The binder covers a patch of the ubiquitin-like protein ATG12, from sponges of the class Demospongiae, made up of one face of a helix, neighbouring loops and a little strand. The binder is a nanobody, with residues numbered sequentially along each chain rather than by an antibody scheme. All structures and outcomes here are computed predictions, not measurements.

Target sequence: MASSTELSSVASPNPSESDDKIVLSLRAAGNAPQLKHKKFAVEKDRSVAWVVQWLCQKLKIEEGETMFVYVQQAFAPPLDTDLETLYKNYGTGDKLVLTYCKTQAWG

Starting binder: QVQLQESGGGLVQPGGSLRLSCAASGSGFRDYAFGWYRQAPGKQRELVAAITSRGTPDYADSVKGRFTISRDNAKNTVYLQMNSLKPEDTAVYYCTALGTYTGRFYWGQGTQVTVSS

Folding the sequences together gives this model.
């Protein structure tokens, strides 16, 4: 049963983003584990670094393992990039799609 | 590789303050983003603060306005200043490092913070 969690597992958000949030859609690639819920309402001023570290927590990434996040399966944004900037440049419809994987698959 | 050692945990009364330190050894401190996680008994680990290699901080909603993450590149150390502590903040706090270019993730050993009368 879907429910709110710490990063707001978003089963059915308000269609428009709020003033301070965007909807992320997080897709696994390669051997990365699937998240049970893949859409999240996240504050737009959070950085990519926050998302990557949150993923490491959720996926229980172990010491020395790797985690990468990509936009459009094409490039890894700098970790300092805020989500609002990514959404404005690469968003599709009402969400920003990010792909995560445990190996460096795209260059 | 980087190794992380936390310090500064302890017992504090509600409303009090603590400053956690995370000493990073190894090369390339400037090339890591860092984070602080916490784990209370019987609960999952929770990311509470993060800081990028360029010093941009970020916080979980539960600690915004009370906790401040910072880094000192000259001392290879990351800090978590915790103010207005509540019993709910009681947990083991872990420092983490994420390689900006390598994507590698590292954990510290943890330091206990207990907030109680």
């Amino acid at each position: 049963m879907a429910s709110s969690t710490e990063l707001s597992s978003v089963a059915s958000p308000n269609p428009s983003e709020s003033d301070d949030k965007i909807v992320l859609s997080l897709r696994a690639a390669g051997n990365a584990p699937q998240l049970k819920h893949k859409k999240f309402a996240v504050e737009k001023d959070r950085s990519v670094a926050w998302v990557v570290q949150w993923l490491c927590q959720k996926l229980k990434i172990e010491e020395g393992e790797t985690m990468f996040v990509y936009v459009q399966q094409a490039f890894a944004p700098p970790l300092d990039t805020d989500l609002e900037t990514l959404y404005k440049n690469y968003g599709t419809g009402d969400k920003l799609v990010l792909t995560y994987c445990k190996t460096q698959a795209w260059g | 590789q980087v190794q992380l050692q936390e310090s500064g945990g302890g017992l504090v009364q509600p409303g009090g303050s603590l400053r956690l330190s995370c000493a990073a050894s190894g090369s390339g401190f400037r090339d890591y983003a860092f984070g602080w996680y916490r784990q209370a008994p019987g609960k999952q680990r929770e990311l509470v603060a993060a800081i990028t290699s360029r010093g941009t901080p970020d916080y979980a909603d539960s600690v915004k306005g009370r906790f401040t993450i910072s880094r000192d590149n000259a001392k290879n150390t990351v800090y978590l200043q915790m103010n207005s502590l509540k019993p709910e903040d009681t947990a083991v706090y872990y420092c983490t490092a994420l390689g900006t270019y390598t994507g590698r993730f590292y954990w510290g050993q943890g330091t206990q913070v207990t907030v109680s009368s």

Each mutant is compared with the baseline, the best design so far, which changes only when a mutation is carried forward.

## Thr102Trp

Q: Does Thr102Trp weaken or strengthen predicted binding?

A: It weakens it greatly. In the binder's CDR3 loop, Thr102 only grazes target Thr66 and Phe68. With tryptophan there, the binder cannot be placed reliably, which suggests that the large ring is hard to accommodate.

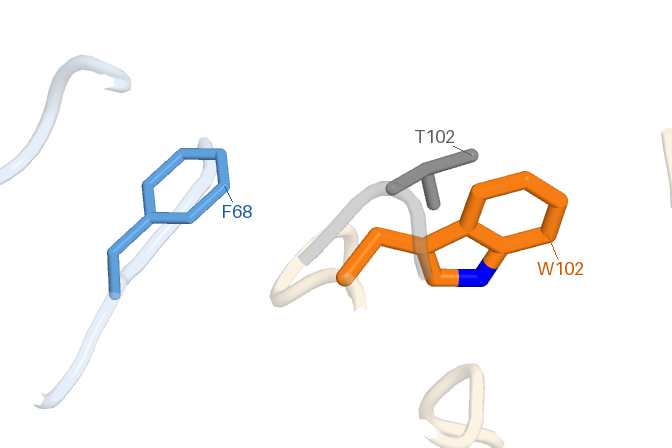
Thr102Trp beside target Phe68, with the old side chain gray, the new one orange and the target blue. Only one of the repeated predictions is pictured each time, with dashes for its possible hydrogen bonds; the discussion ignores those that don't recur across predictions.

## Thr56Ile

Q: Good or bad for binding: Thr56Ile?

A: Neither, as modelled. Binder Thr56, in CDR2, has no consistent contact with the target. Isoleucine reaches target Asp80, but a hydrocarbon probably gains little against a charged residue.

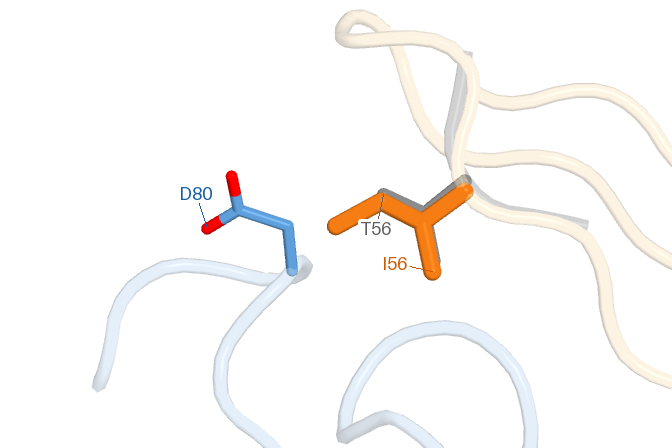
Thr56Ile with target Asp80.

## Ala50Trp

Q: Would dropping Ala50Trp from the panel mean missing a better binder?

A: No, predicted binding declines sharply. Binder Ala50, in CDR2, rests against Trp50 of the target helix. The mutant has no dependable binding position, likely because a space suited to a methyl group cannot hold a double ring.

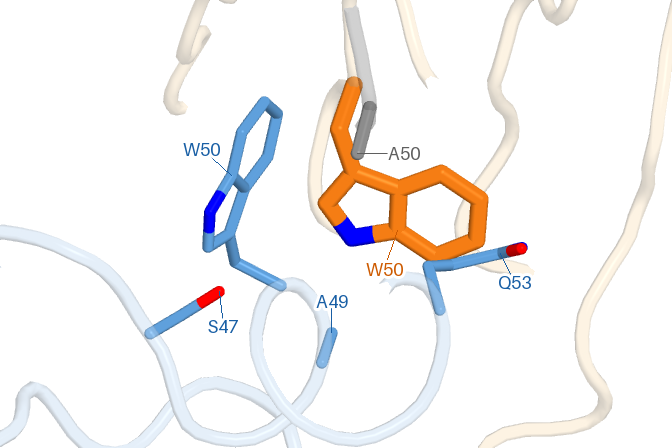
Binder Ala50Trp with target Ser47, Ala49, Trp50 and Gln53.

## Thr102Phe

Q: Will Thr102Phe let the binder engage the target more strongly?

A: No, it is expected to engage far less strongly. Threonine's light touch on target Thr66 and Phe68 again gives way to an uncertain placement. Even a single aromatic ring seems too much here.

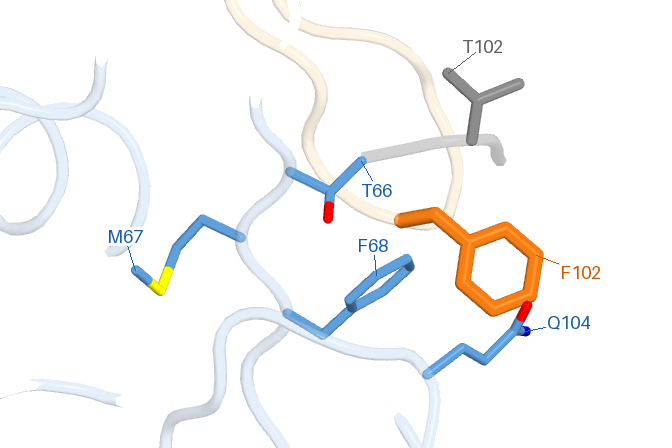
Thr102Phe laid onto the baseline pose, with target Thr66, Met67, Phe68 and Gln104.

## Ser53Arg

Q: Does Ser53Arg weaken or strengthen binding?

A: It weakens predicted binding. At this CDR2 position, serine and arginine both merely brush target Asp80, and the new positive charge forms no salt bridge. The contacts do not explain the decline.

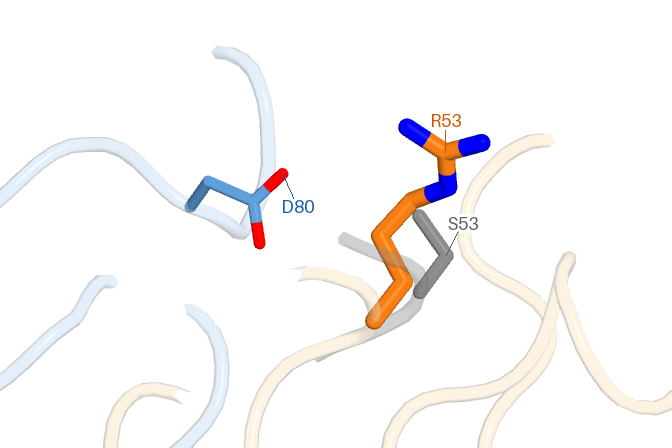
Ser53Arg with target Asp80.

## Gly103Phe

Q: Good or bad for binding: Gly103Phe?

A: Bad, by prediction. Binder Gly103, in CDR3, shares a backbone hydrogen bond with target Met67. Phenylalanine keeps it and lies against target Phe68, Ala76 and Leu79. Elsewhere, binder Ser53 gains a hydrogen bond to target Asp80, while binder Gly35 loses one to target Gln53. Fitting the ring in may shift the binder unfavorably.

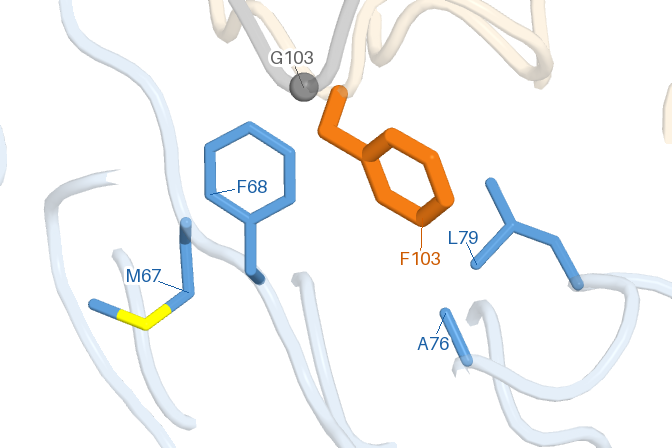
Gly103Phe with target Met67, Phe68, Ala76 and Leu79.

## Asp58Thr

Q: Would leaving out Asp58Thr mean missing a better binder?

A: No, computed binding falls steeply. Binder Asp58, in CDR2, forms a salt bridge with target Arg46, touches target Trp50 and hydrogen-bonds to the backbone of target Ser47. Neutral threonine retains only contact with Arg46, and three hydrogen bonds from the binder's backbone to target Gln53 and Gln57 also disappear. The carboxylate probably helps seat the binder along the helix.

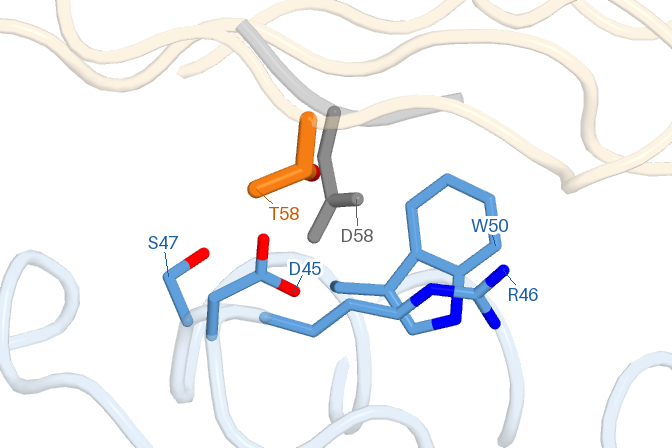
Asp58Thr with target Asp45, Arg46, Ser47 and Trp50.

## Ala50Lys

Q: Will Ala50Lys let the binder engage more strongly?

A: No, predicted engagement is much weaker. Alanine sits against target Trp50, whereas lysine leaves the complex without a trustworthy arrangement. Lysine and tryptophan differ in chemistry but are both large, so crowding is the likely shared problem.

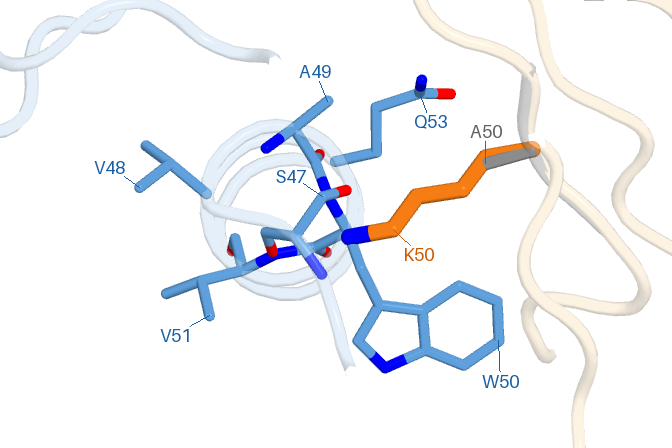
Binder Ala50Lys laid onto the baseline pose, with target residues including Ser47, Ala49, Trp50 and Gln53.

## Gly103Arg

Q: Does Gly103Arg weaken or strengthen binding?

A: It strengthens predicted binding and is carried forward into the baseline. Arginine keeps the backbone bond to target Met67, lies along target Phe68 and Leu79, and adds a hydrogen bond to the backbone of target Pro77. Binder Thr52 loses its hydrogen bond to target Asp80. Arginine's flexible stem and polar tip plausibly suit this mix of nonpolar surface and exposed backbone better than phenylalanine does.

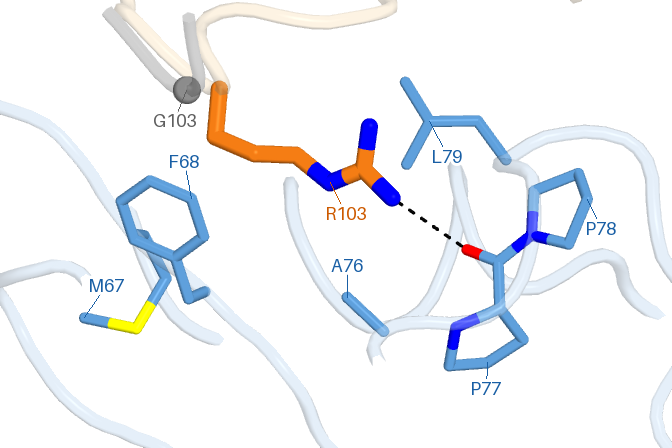
Gly103Arg with target Met67, Phe68 and Ala76 through Leu79.

## Tyr59Val

Q: Good or bad for binding: Tyr59Val?

A: Neither good nor bad, as computed. This CDR2 residue hydrogen-bonds to target Arg46 through its backbone, which valine can also do. Binder Asp58 loses its bond to target Ser47 at no evident cost.

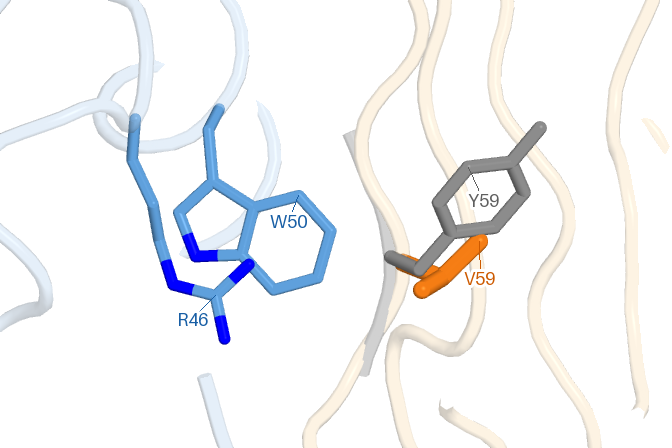
Tyr59Val with target Arg46 and Trp50.

## Gly35Tyr

Q: Would dropping Gly35Tyr mean missing a better binder?

A: No, modelled binding is far poorer. Binder Gly35, in CDR1, just reaches target Gln53. Tyrosine presses on target Ala49 and Gln53 and hydrogen-bonds to the Ala49 backbone. However, binder Phe34 loses its bond to Gln53, and binder Leu47 loses its hold on target Trp54 and Gln57. The ring may wedge the binder away from the helix.

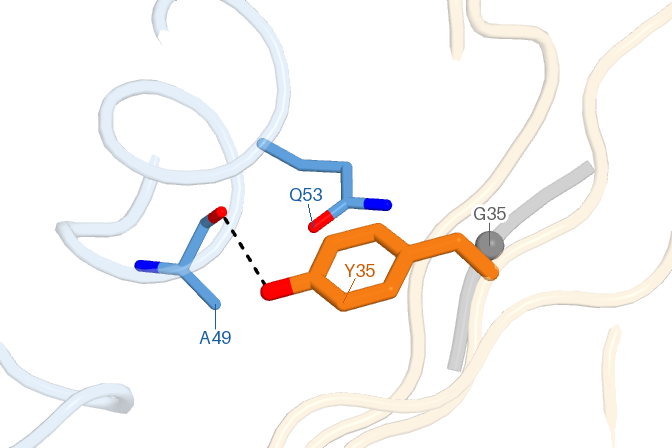
Gly35Tyr with target Ala49 and Gln53.

## Arg54Ser

Q: Will Arg54Ser let the binder engage more strongly?

A: No, about as strongly, by prediction. Binder Arg54, in CDR2, forms a salt bridge with target Asp80, which serine scarcely reaches. That bridge apparently adds little, perhaps because water competes for both charges.

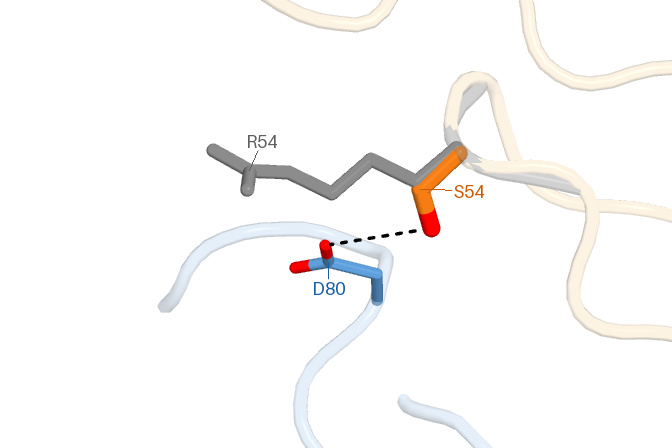
Arg54Ser with target Asp80.

## Phe34Leu

Q: Does Phe34Leu weaken or strengthen binding?

A: Neither; predicted binding is steady. This CDR1 residue bonds to target Gln53 through its backbone with either side chain. Small shifts elsewhere seem to cancel: for example, binder Tyr37 loses contact with Gln53 while binder Leu98 gains it.

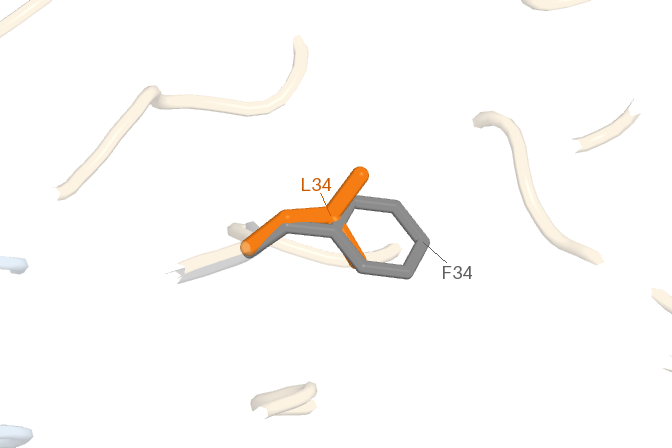
Phe34Leu, with no target residue near enough to draw.

## Ala33Thr

Q: Good or bad for binding: Ala33Thr?

A: Good, as modelled, so it joins Gly103Arg in the baseline. In CDR1, alanine and threonine alike only skim target Ala49, Gln53 and Leu79. Binder Trp107 gains contact with target Glu63, while binder Phe34, Arg45 and Asp58 each lose a hydrogen bond to the target. These changes offer no clear reason for the gain.

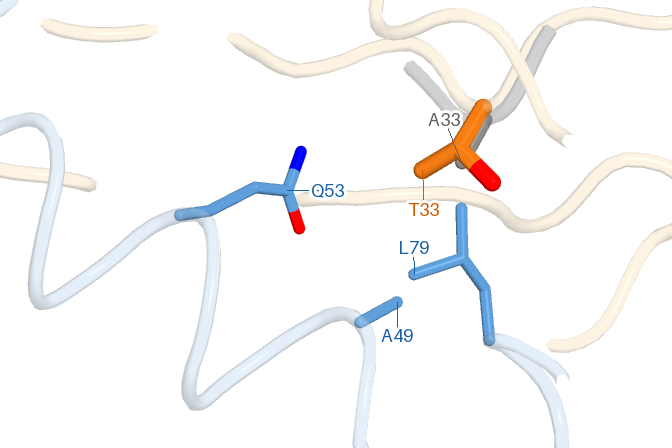
Ala33Thr with target Ala49, Gln53 and Leu79.

## Thr102Val

Q: Would skipping Thr102Val mean missing a better binder?

A: No, it is predicted to bind about the same. Valine grazes target Thr66 and Phe68 as threonine does, and binder Phe34 regains its bond to target Gln53. Given the two aromatic mutants, size seems to matter more here than the hydroxyl.

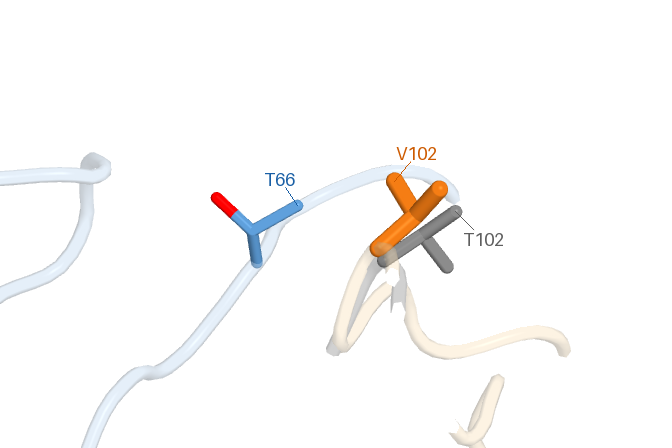
Thr102Val with target Thr66.

## Arg103His

Q: Will Arg103His let the binder engage more strongly?

A: No, computed engagement is far weaker. Histidine keeps the contacts with target Met67 and Phe68, even adding a hydrogen bond to Met67, but no longer engages target Pro77 or Leu79. Binder Phe105 also loses its packing against target Ile61, as does binder Trp107 against target Glu63. As with phenylalanine, a ring seems unable to replace arginine's long polar reach.

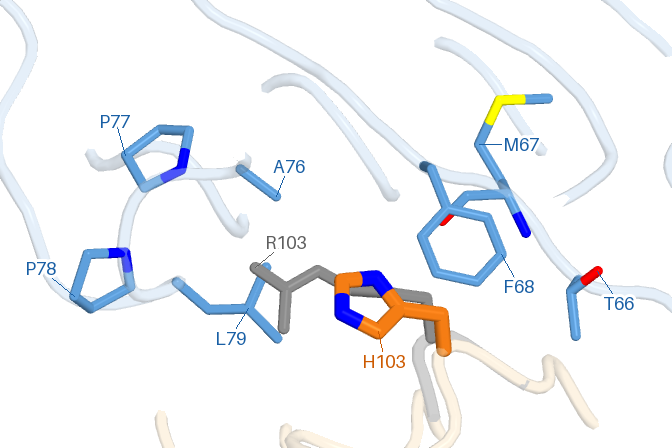
Arg103His with target Thr66 through Phe68 and Ala76 through Leu79.

## Phe105Met

Q: Does Phe105Met weaken or strengthen binding?

A: Neither; modelled binding holds steady. Binder Phe105, in CDR3, nestles against target Val52, Gln53, Cys56 and Ile61. Methionine keeps only Cys56 among these but preserves the backbone bonds to target Gly64 and Glu65. Those bonds and a hydrophobic side chain may suffice.

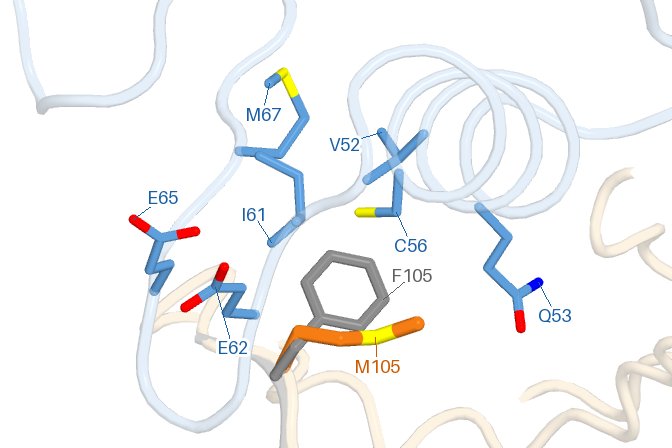
Phe105Met with target residues including Val52, Gln53, Cys56 and Ile61.

## The resulting design

The best design carries Ala33Thr and Gly103Arg. It is predicted to bind far better than the starting binder, and its interface is modelled with confidence.

Final binder: QVQLQESGGGLVQPGGSLRLSCAASGSGFRDYTFGWYRQAPGKQRELVAAITSRGTPDYADSVKGRFTISRDNAKNTVYLQMNSLKPEDTAVYYCTALGTYTRRFYWGQGTQVTVSS

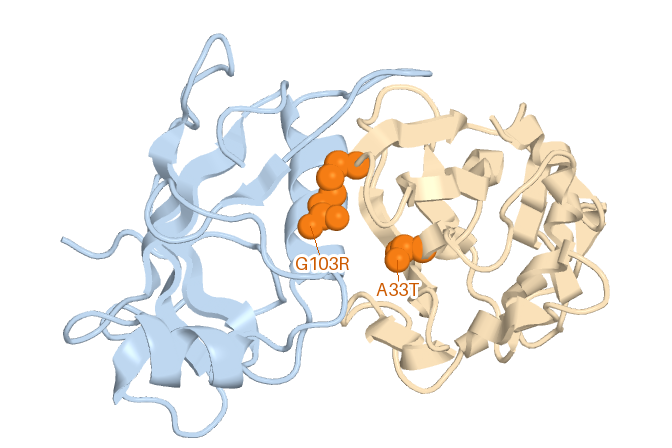
The whole final complex, target pale blue and binder pale orange, with the side chains of binder Thr33 and Arg103 as orange spheres.

## What this target wants

The predictions favor a CDR3 whose backbone, at binder positions 103 and 105, pairs with target Gly64, Glu65 and Met67. Arginine is preferred at 103, where it spans target Phe68 and Leu79 and bonds to target Pro77. Either phenylalanine or methionine serves at 105.

Against the helix, they favor small binder residues, Gly35 and Ala50, along with threonine over alanine at 33. Nearby, they favor acidic binder Asp58 facing target Arg46. Binder Tyr37, Leu47, Leu98 and Trp107 also line the interface, though no mutant tests them. Binder positions 34, 54, 56 and 59 tolerate the substitutions tried, and 102 accepts compact threonine or valine.

The predictions argue against bulk at binder positions 35, 50 and 102, phenylalanine or histidine at 103, arginine at 53, and removing the acid at 58. A larger side chain can add contacts of its own and still lower predicted binding, so the rest of the interface always needs checking.